Side chain edits in a minibinder against a HIT-like protein

The target, a HIT-like protein from Isosphaeraceae (possibly one domain of it): MAYDPQNVFARILRGEIPAAKVLETDGALAFLDVGPVNKGHLLIVPKAEAATLSDLPDDVSAHVGSLLPRLCRAVKQATGADGLNVIVNHGEVAGQSVHHVHWHIVPRFKDDAFRWPWPQQSYSGDEAEQMRDRIRHALGDGES

The starting binder, 63 residues long: GVEDLSPEEKRIYYRGESILKKFLKELKEKYGDDPSQYQQLINLIRWMFENPKAFVRLMKANQ

Backbone model:
């Protein structure tokens, strides 16, 4: 989809809106969410103009992926968190509100208010195989 | 409060306030149908009003 460079994360990346920055690289900026799920909640924003994860160039996605272990260790140490969630919301139905791709690192504490785990469904018959094959096909469809 | 800021701190604070209010107006005009798209800016402005000294430090760190 068309990227809109007037979104709030694009403005933060350009230095137009200030942020509580914790790490900046050539490819990404990590800063605190000032309305956090739990204190220490980070946002990691790639510098590429991509609305969703599927729009992000592979090398930029790999760069962000390389930062995540270090950022997770730092958040856990700084907050004393018992665990972390690392989340990308892809599209509005999944909770993405700003249309610039971003990761969350959310520190978690025993008995915190964040709702987890997900509800579960089951496959029956050949449904799992059929879903596996549909996904495999989609991964190769651009060359068939 | 803002009254507790030094004159230099007040200058920084009001400059930041002006910048954030300008961008809030722009984002409301662009995304008014989906206010969640600028909730991060709303959160920042609220934090600014509630924490003037911390906001001044944020502005300094970003300059």
């Amino acid at each position: 989809m068309a990227y809109d460079p007037q979104n709030v994360f694009a403005r933060i990346l350009r230095g137009e809106i200030p942020a509580a920055k914790v790490l900046e690289t050539d490819g990404a900026l990590a800063f605190l969410d000032v309305g956090p799920v739990n204190k220490g909640h980070l946002l990691i924003v790639p510098k590429a103009e991509a609305a969703t994860l599927s729009d992000l160039p592979d090398d930029v996605s790999a760069h962000v992926g390389s930062l995540l272990p270090r950022l997770c260790r730092a958040v856990k140490q700084a907050t004393g968190a018992d665990g972390l969630n690392v989340i990308v919301n892809h599209g509005e139905v999944a909770g993405q509100s700003v249309h610039h791709v971003h990761w969350h690192i959310v520190p978690r504490f025993k008995d915190d208010a964040f709702r987890w785990p997900w509800p579960q469904q089951s496959y029956s018959g050949d449904e799992a195989e059929q879903m596996r094959d549909r996904i495999r096909h989609a991964l190769g469809d651009g060359e068939s | 409060g803002v009254e507790d800021l030094s004159p230099e701190e007040k200058r920084i604070y009001y400059r930041g306030e002006s910048i954030l209010k300008k961008f809030l107006k722009e984002l409301k005009e662009k995304y008014g149908d989906d206010p969640s798209q600028y909730q991060q800016l709303i959160n920042l402005i609220r934090w600014m009003f509630e924490n003037p000294k911390a906001f001044v430090r944020l502005m300094k760190a970003n300059q």

At the start, the binder's first helix lay against target Asp4, Arg11, Glu16 and Ile17. Its second helix met target Phe9, Pro18, Asp33 and Gly35, and its third covered the target loop from Pro18 to Ala20. All structures and binding outcomes here were computed, not measured. Each variant made one edit to the binder, always on the best design so far.

The first variant changed leucine 44 to isoleucine in the second helix, where the leucine rested on target Pro18. The predicted effect on binding was neutral, so leucine stayed. Ile44 leaned on target Ile17 instead. Binder Gln37, Trp47 and Phe55 picked up target Glu92, Val34 and Pro18 respectively, while binder Leu58 lost Pro18. The contacts seemed to be redistributed without net benefit.

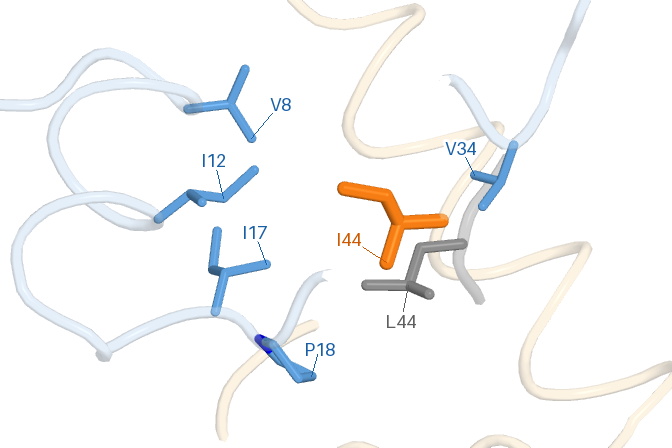
Leucine 44 to isoleucine, with the old side chain gray, the new one orange, and target Val8, Ile12, Ile17, Pro18 and Val34 blue. Each close-up shows one of several predicted models, with close polar atoms joined by dashes; only those that persist from model to model count as bonds in the text.

On the same helix, leucine 41 to asparagine replaced a residue that only grazed target Val8 and Ile17. The edit produced a modelled loss in binding and was dropped. Asn41 kept just a faint touch on Ile17. A polar amide was probably a poor neighbour for these hydrophobic side chains.

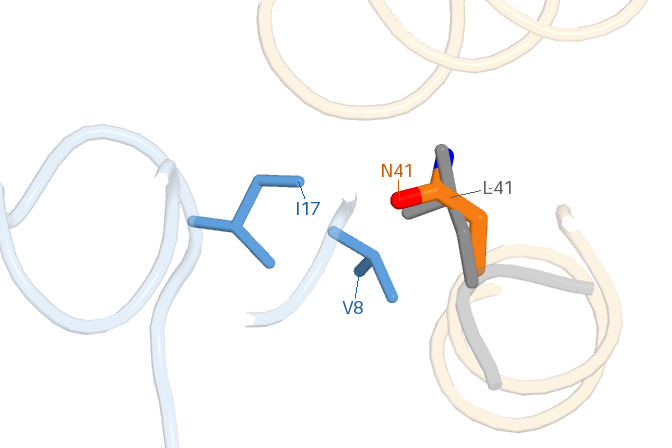
Leucine 41 to asparagine, with target Val8 and Ile17.

Asparagine 62 to phenylalanine altered the third helix, where the asparagine lay on target Pro18 and hydrogen bonded to the backbone of target Ala19. The binder was now predicted to bind far less readily, and the edit was discarded. The variant could not be placed reliably on the target. Losing the hydrogen bond and adding a bulky ring were both plausible causes.

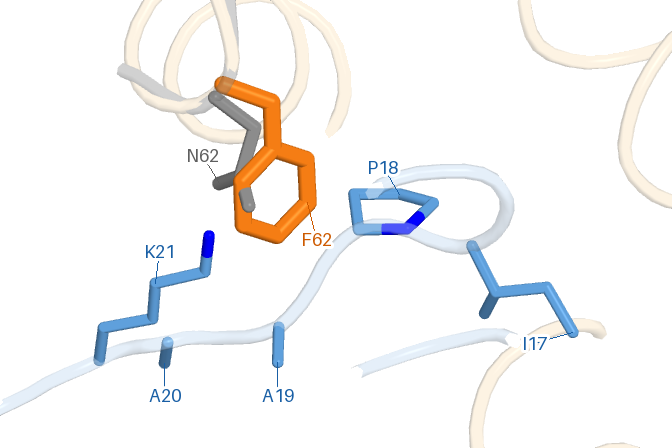
Asparagine 62 to phenylalanine, overlaid on the earlier design's pose, with target Ile17 through Lys21.

Phenylalanine 49 to arginine changed a second-helix residue with no lasting target contact. The computed effect was favorable, and this became the best design so far. Arg49 made no steady contact either, so the contacts did not explain the gain.

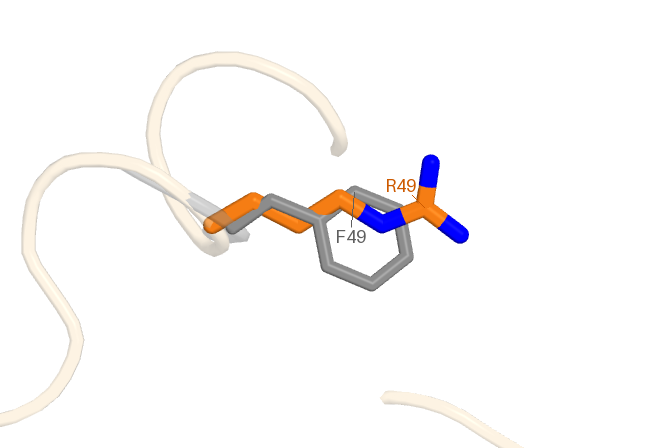
Phenylalanine 49 to arginine, with no target residue near enough to draw.

In the first helix, leucine 27 to tyrosine replaced a side chain that brushed target Gln6, Val8 and Arg11. Added to the Arg49 design, it produced a predicted gain in binding and was carried forward. Tyr27 packed against Gln6 and Val8 and hydrogen bonded to their backbones and to Arg11. Elsewhere, the backbone of binder Ser36 gained a hydrogen bond to target Ser97, while target Asp4 lost its packing with binder Lys30 and its hydrogen bond with binder Tyr31. The longer side chain likely bridged a gap and brought its hydroxyl within reach of polar partners.

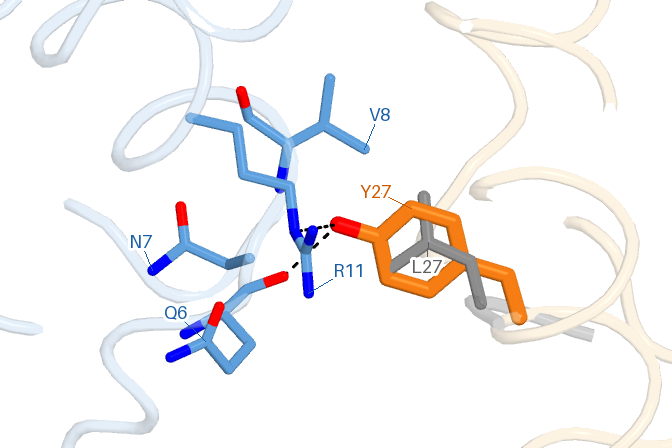
Leucine 27 to tyrosine, with target Gln6, Asn7, Val8 and Arg11.

Asparagine 62 to histidine again replaced the amide that met target Pro18 and Ala19. The binder was expected to bind less readily, so asparagine remained. His62 touched target Gly15 and Pro18 and bonded to the backbone of Gly15 instead of Ala19. Together with the phenylalanine result, this suggested that a small amide fitted this loop better than a ring.

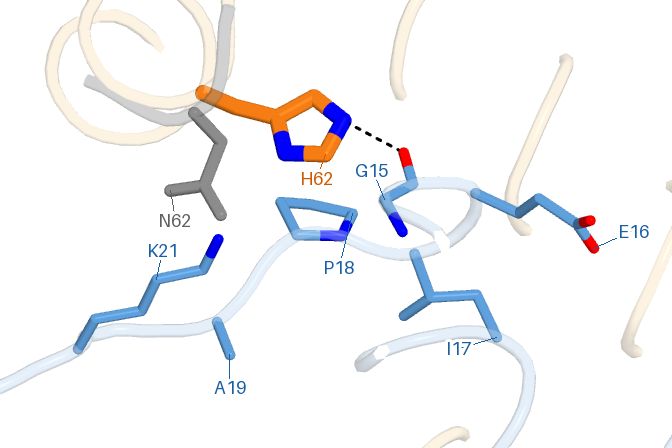
Asparagine 62 to histidine, with target Gly15 through Ala19 and Lys21.

Methionine 59 to histidine changed another third-helix residue resting on target Pro18. The modelled effect was neutral, and the edit was not kept. His59 hardly reached the proline, which suggested that the methionine's packing contributed little.

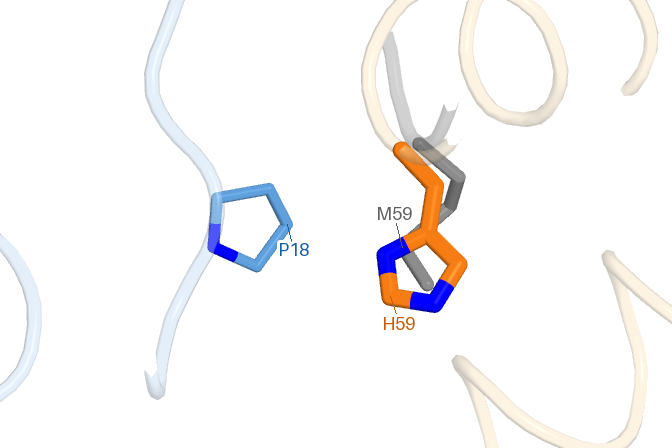
Methionine 59 to histidine, with target Pro18.

Serine 36 to glycine fell in the loop between the first two helices, where the serine's backbone bonded to target Ser97. It produced no net change in predicted binding, and serine stayed. Gly36 only skimmed Ser97, so that hydrogen bond was probably worth little.

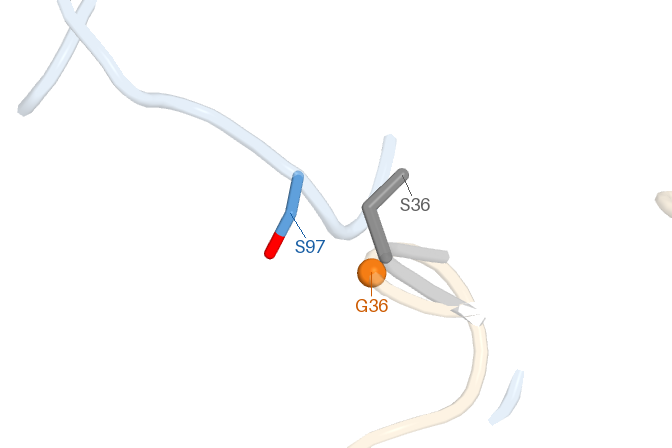
Serine 36 to glycine, with target Ser97.

Phenylalanine 23 to glutamate replaced a first-helix ring lying across target Arg11, Glu16 and Ile17. The binder was computed to bind far less readily, and the edit was rejected. Glu23 still touched Arg11 and Ile17 and formed a salt bridge with Arg11, and binder Leu44 gained contact with target Val34. However, the new carboxylate sat near target Glu16. Repulsion and the loss of aromatic surface likely outweighed the salt bridge.

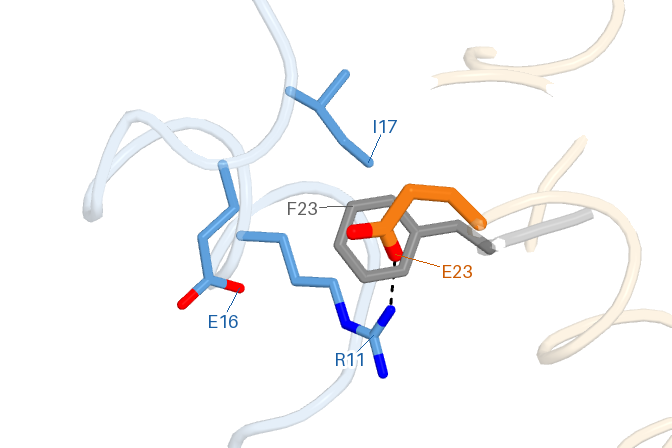
Phenylalanine 23 to glutamate, with target Arg11, Glu16 and Ile17.

One turn along, glutamate 26 to tryptophan changed the residue that formed a salt bridge with target Arg11. The predicted effect was strongly detrimental, so glutamate was retained. No trustworthy bound arrangement emerged. The charge pair may have been important, or the large indole may not have fitted.

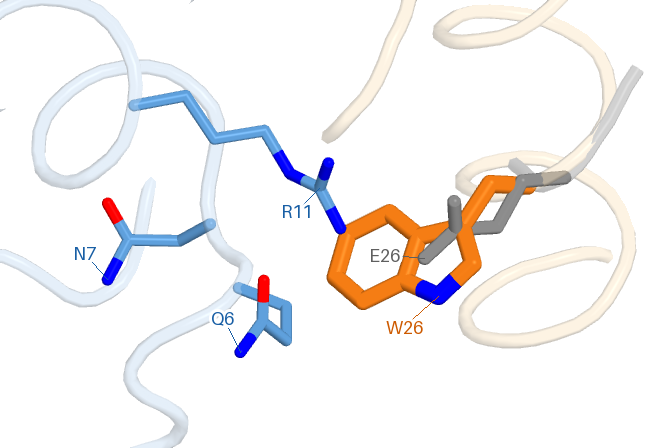
Glutamate 26 to tryptophan, overlaid on the earlier design's pose, with target Gln6, Asn7 and Arg11.

Lysine 60 to glutamate reversed a third-helix charge that had no stable contact with the target. It left modelled binding about the same and was not adopted. Glu60 found no target partner either, consistent with a position outside the interface.

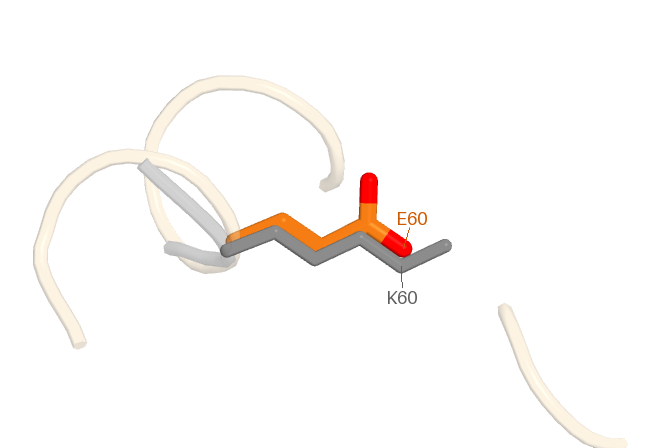
Lysine 60 to glutamate, with no target residue close enough to show.

Glutamine 40 to phenylalanine replaced a second-helix residue that touched target Phe9 and hydrogen bonded to target Asp33. The binder was now predicted to bind more readily, and the edit joined Tyr27 and Arg49 in the best design so far. Phe40 nestled among target Val8, Phe9, Ile12, Phe31, Val34 and Leu43. Binder Gln37 also came against target His99, while binder Ser36 lost its bond to target Ser97. Burying a ring in this hydrophobic pocket probably more than repaid the lost hydrogen bonds.

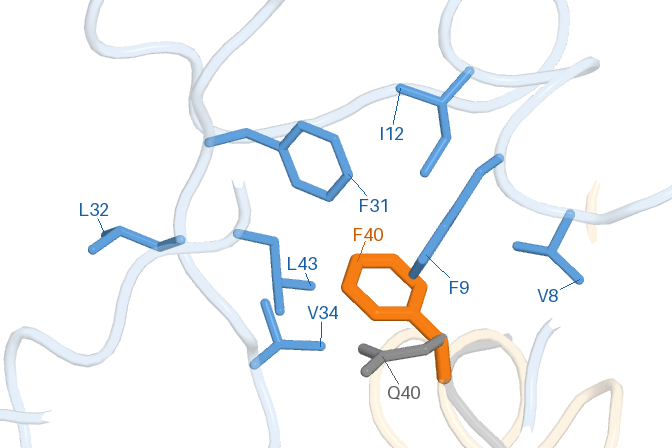
Glutamine 40 to phenylalanine, with target Val8, Phe9, Ile12, Phe31, Leu32, Val34 and Leu43.

Glutamine 37 to lysine changed the loop residue now lying against target His99. Its computed effect was detrimental, and glutamine stayed. Lys37 gave up His99 for a salt bridge with target Glu92. Charged groups pay a price for shedding water, so the new pair may have been worth less than the packing it replaced.

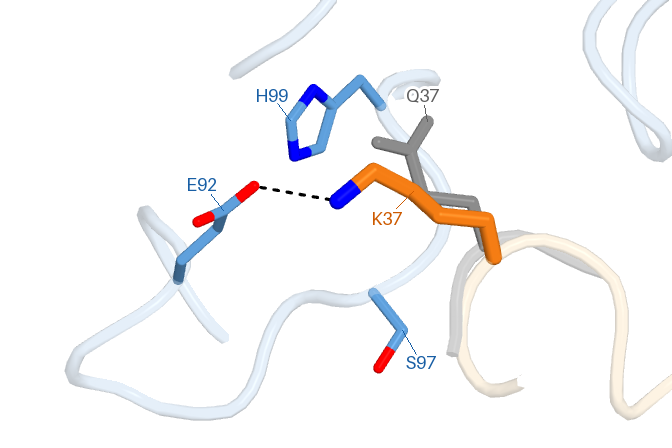
Glutamine 37 to lysine, with target Glu92, Ser97 and His99.

Methionine 59 to glutamate returned to the third-helix contact with target Pro18. It produced no net change in expected binding, and methionine remained. Like histidine, Glu59 made only glancing contact with the proline, again suggesting a tolerant position.

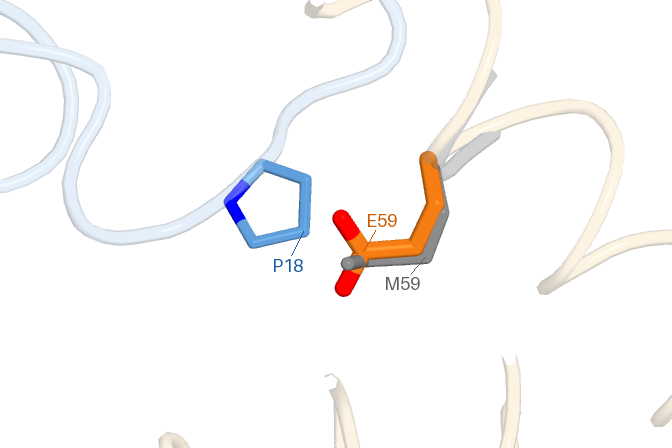
Methionine 59 to glutamate, with target Pro18.

Asparagine 43 to phenylalanine altered the second helix where it met target Val34 and Gly35. The binder was modelled as binding far less readily, and the edit was dropped. Its position on the target was too uncertain to read contacts from. There may have been no room for a ring so near the target loop.

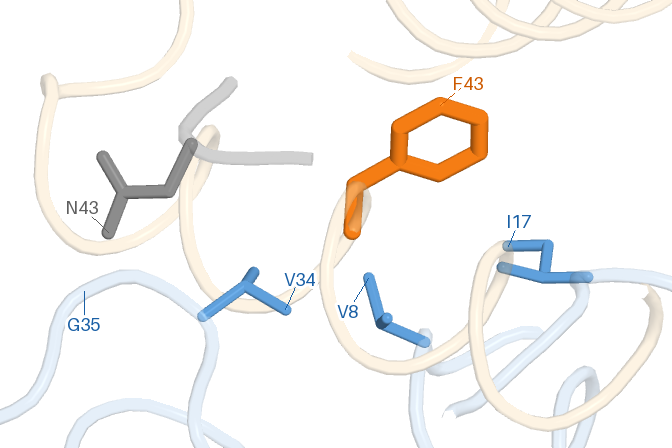
Asparagine 43 to phenylalanine, overlaid on the earlier design's pose, with target Val8, Ile17, Val34 and Gly35.

Tyrosine 27 to methionine replaced the first-helix residue bonded to target Gln6, Val8 and Arg11. The effect on predicted binding was severely detrimental, so tyrosine was kept. Met27 merely brushed target Gln6, Asn7 and Val8, although binder Tyr31 regained its bond to target Asp4. Like leucine, methionine lacked both ring and hydroxyl, which supported the idea that hydrophobic bulk alone was not enough here.

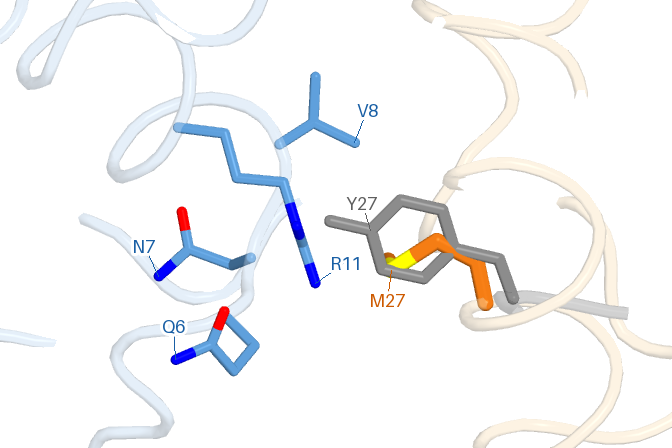
Tyrosine 27 to methionine, with target Gln6, Asn7, Val8 and Arg11.

Lysine 30 to histidine changed a first-helix residue that formed a salt bridge with target Asp4. It produced no real change in computed binding, and lysine stayed. His30 scarcely reached Asp4, and binder Leu20 lost contact with target Ile17. This salt bridge appeared to be dispensable.

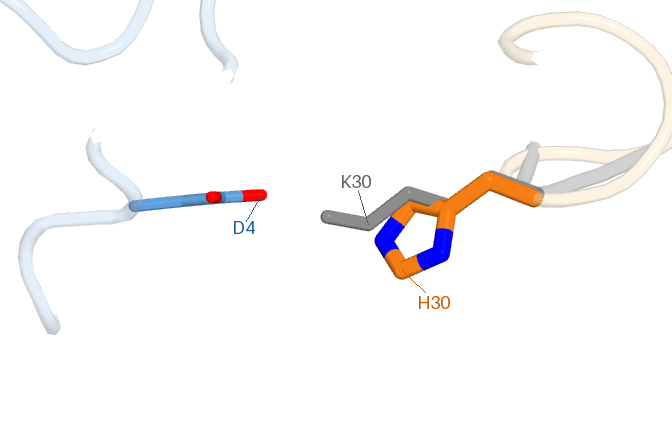
Lysine 30 to histidine, with target Asp4.

Asparagine 43 to serine shortened the side chain against target Val34 and Gly35. The binder was predicted to bind about as before, and asparagine was retained. Ser43 kept only Val34, and binder Leu20 again came away from target Ile17. Given the phenylalanine result, small size seemed to matter more here than the amide itself.

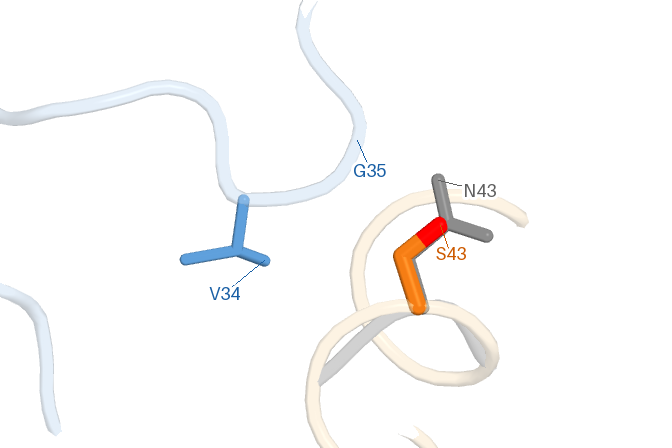
Asparagine 43 to serine, with target Val34 and Gly35.

The best design overall carried leucine 27 to tyrosine, glutamine 40 to phenylalanine and phenylalanine 49 to arginine. It was predicted to bind far better than the starting design, and its interface was modelled with confidence.

Its sequence: GVEDLSPEEKRIYYRGESILKKFLKEYKEKYGDDPSQYQFLINLIRWMRENPKAFVRLMKANQ

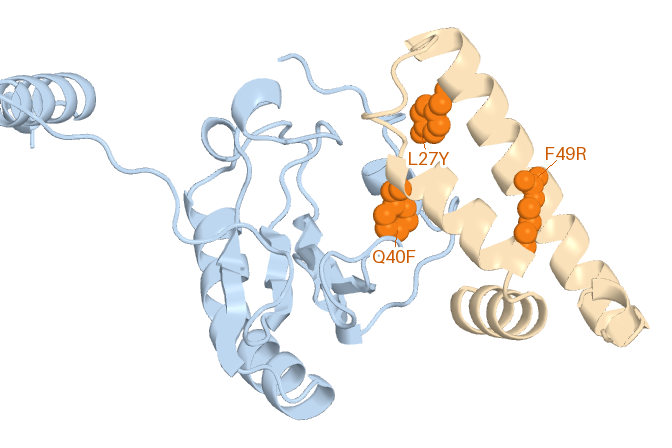
The whole final complex, with the target pale blue, the binder pale orange and the side chains that differ from the start as orange spheres.

Against this target, the predictions favored an interface built on aromatic side chains. Binder Phe40 filled the hydrophobic pocket around target Phe9 and Phe31, binder Tyr27 combined packing with hydrogen bonds around target Gln6, Val8 and Arg11, and binder Phe23 covered target Arg11, Glu16 and Ile17. Around these, they favored binder Glu26 paired with target Arg11, binder Gln37 against target His99, binder Asn62 bonded to the backbone of target Ala19, a hydrophobic residue at binder position 41 and a small one at 43. Binder Arg49 was preferred for no evident reason, while binder positions 30, 36, 44, 59 and 60 tolerated what was tried without improving.

The predictions disfavored rings at binder positions 26, 43 and 62, an acid at 23 beside target Glu16, and a polar amide at 41. They also argued against giving up the binder's tyrosine at 27, or trading existing packing for a new salt bridge as happened at 23 and 37.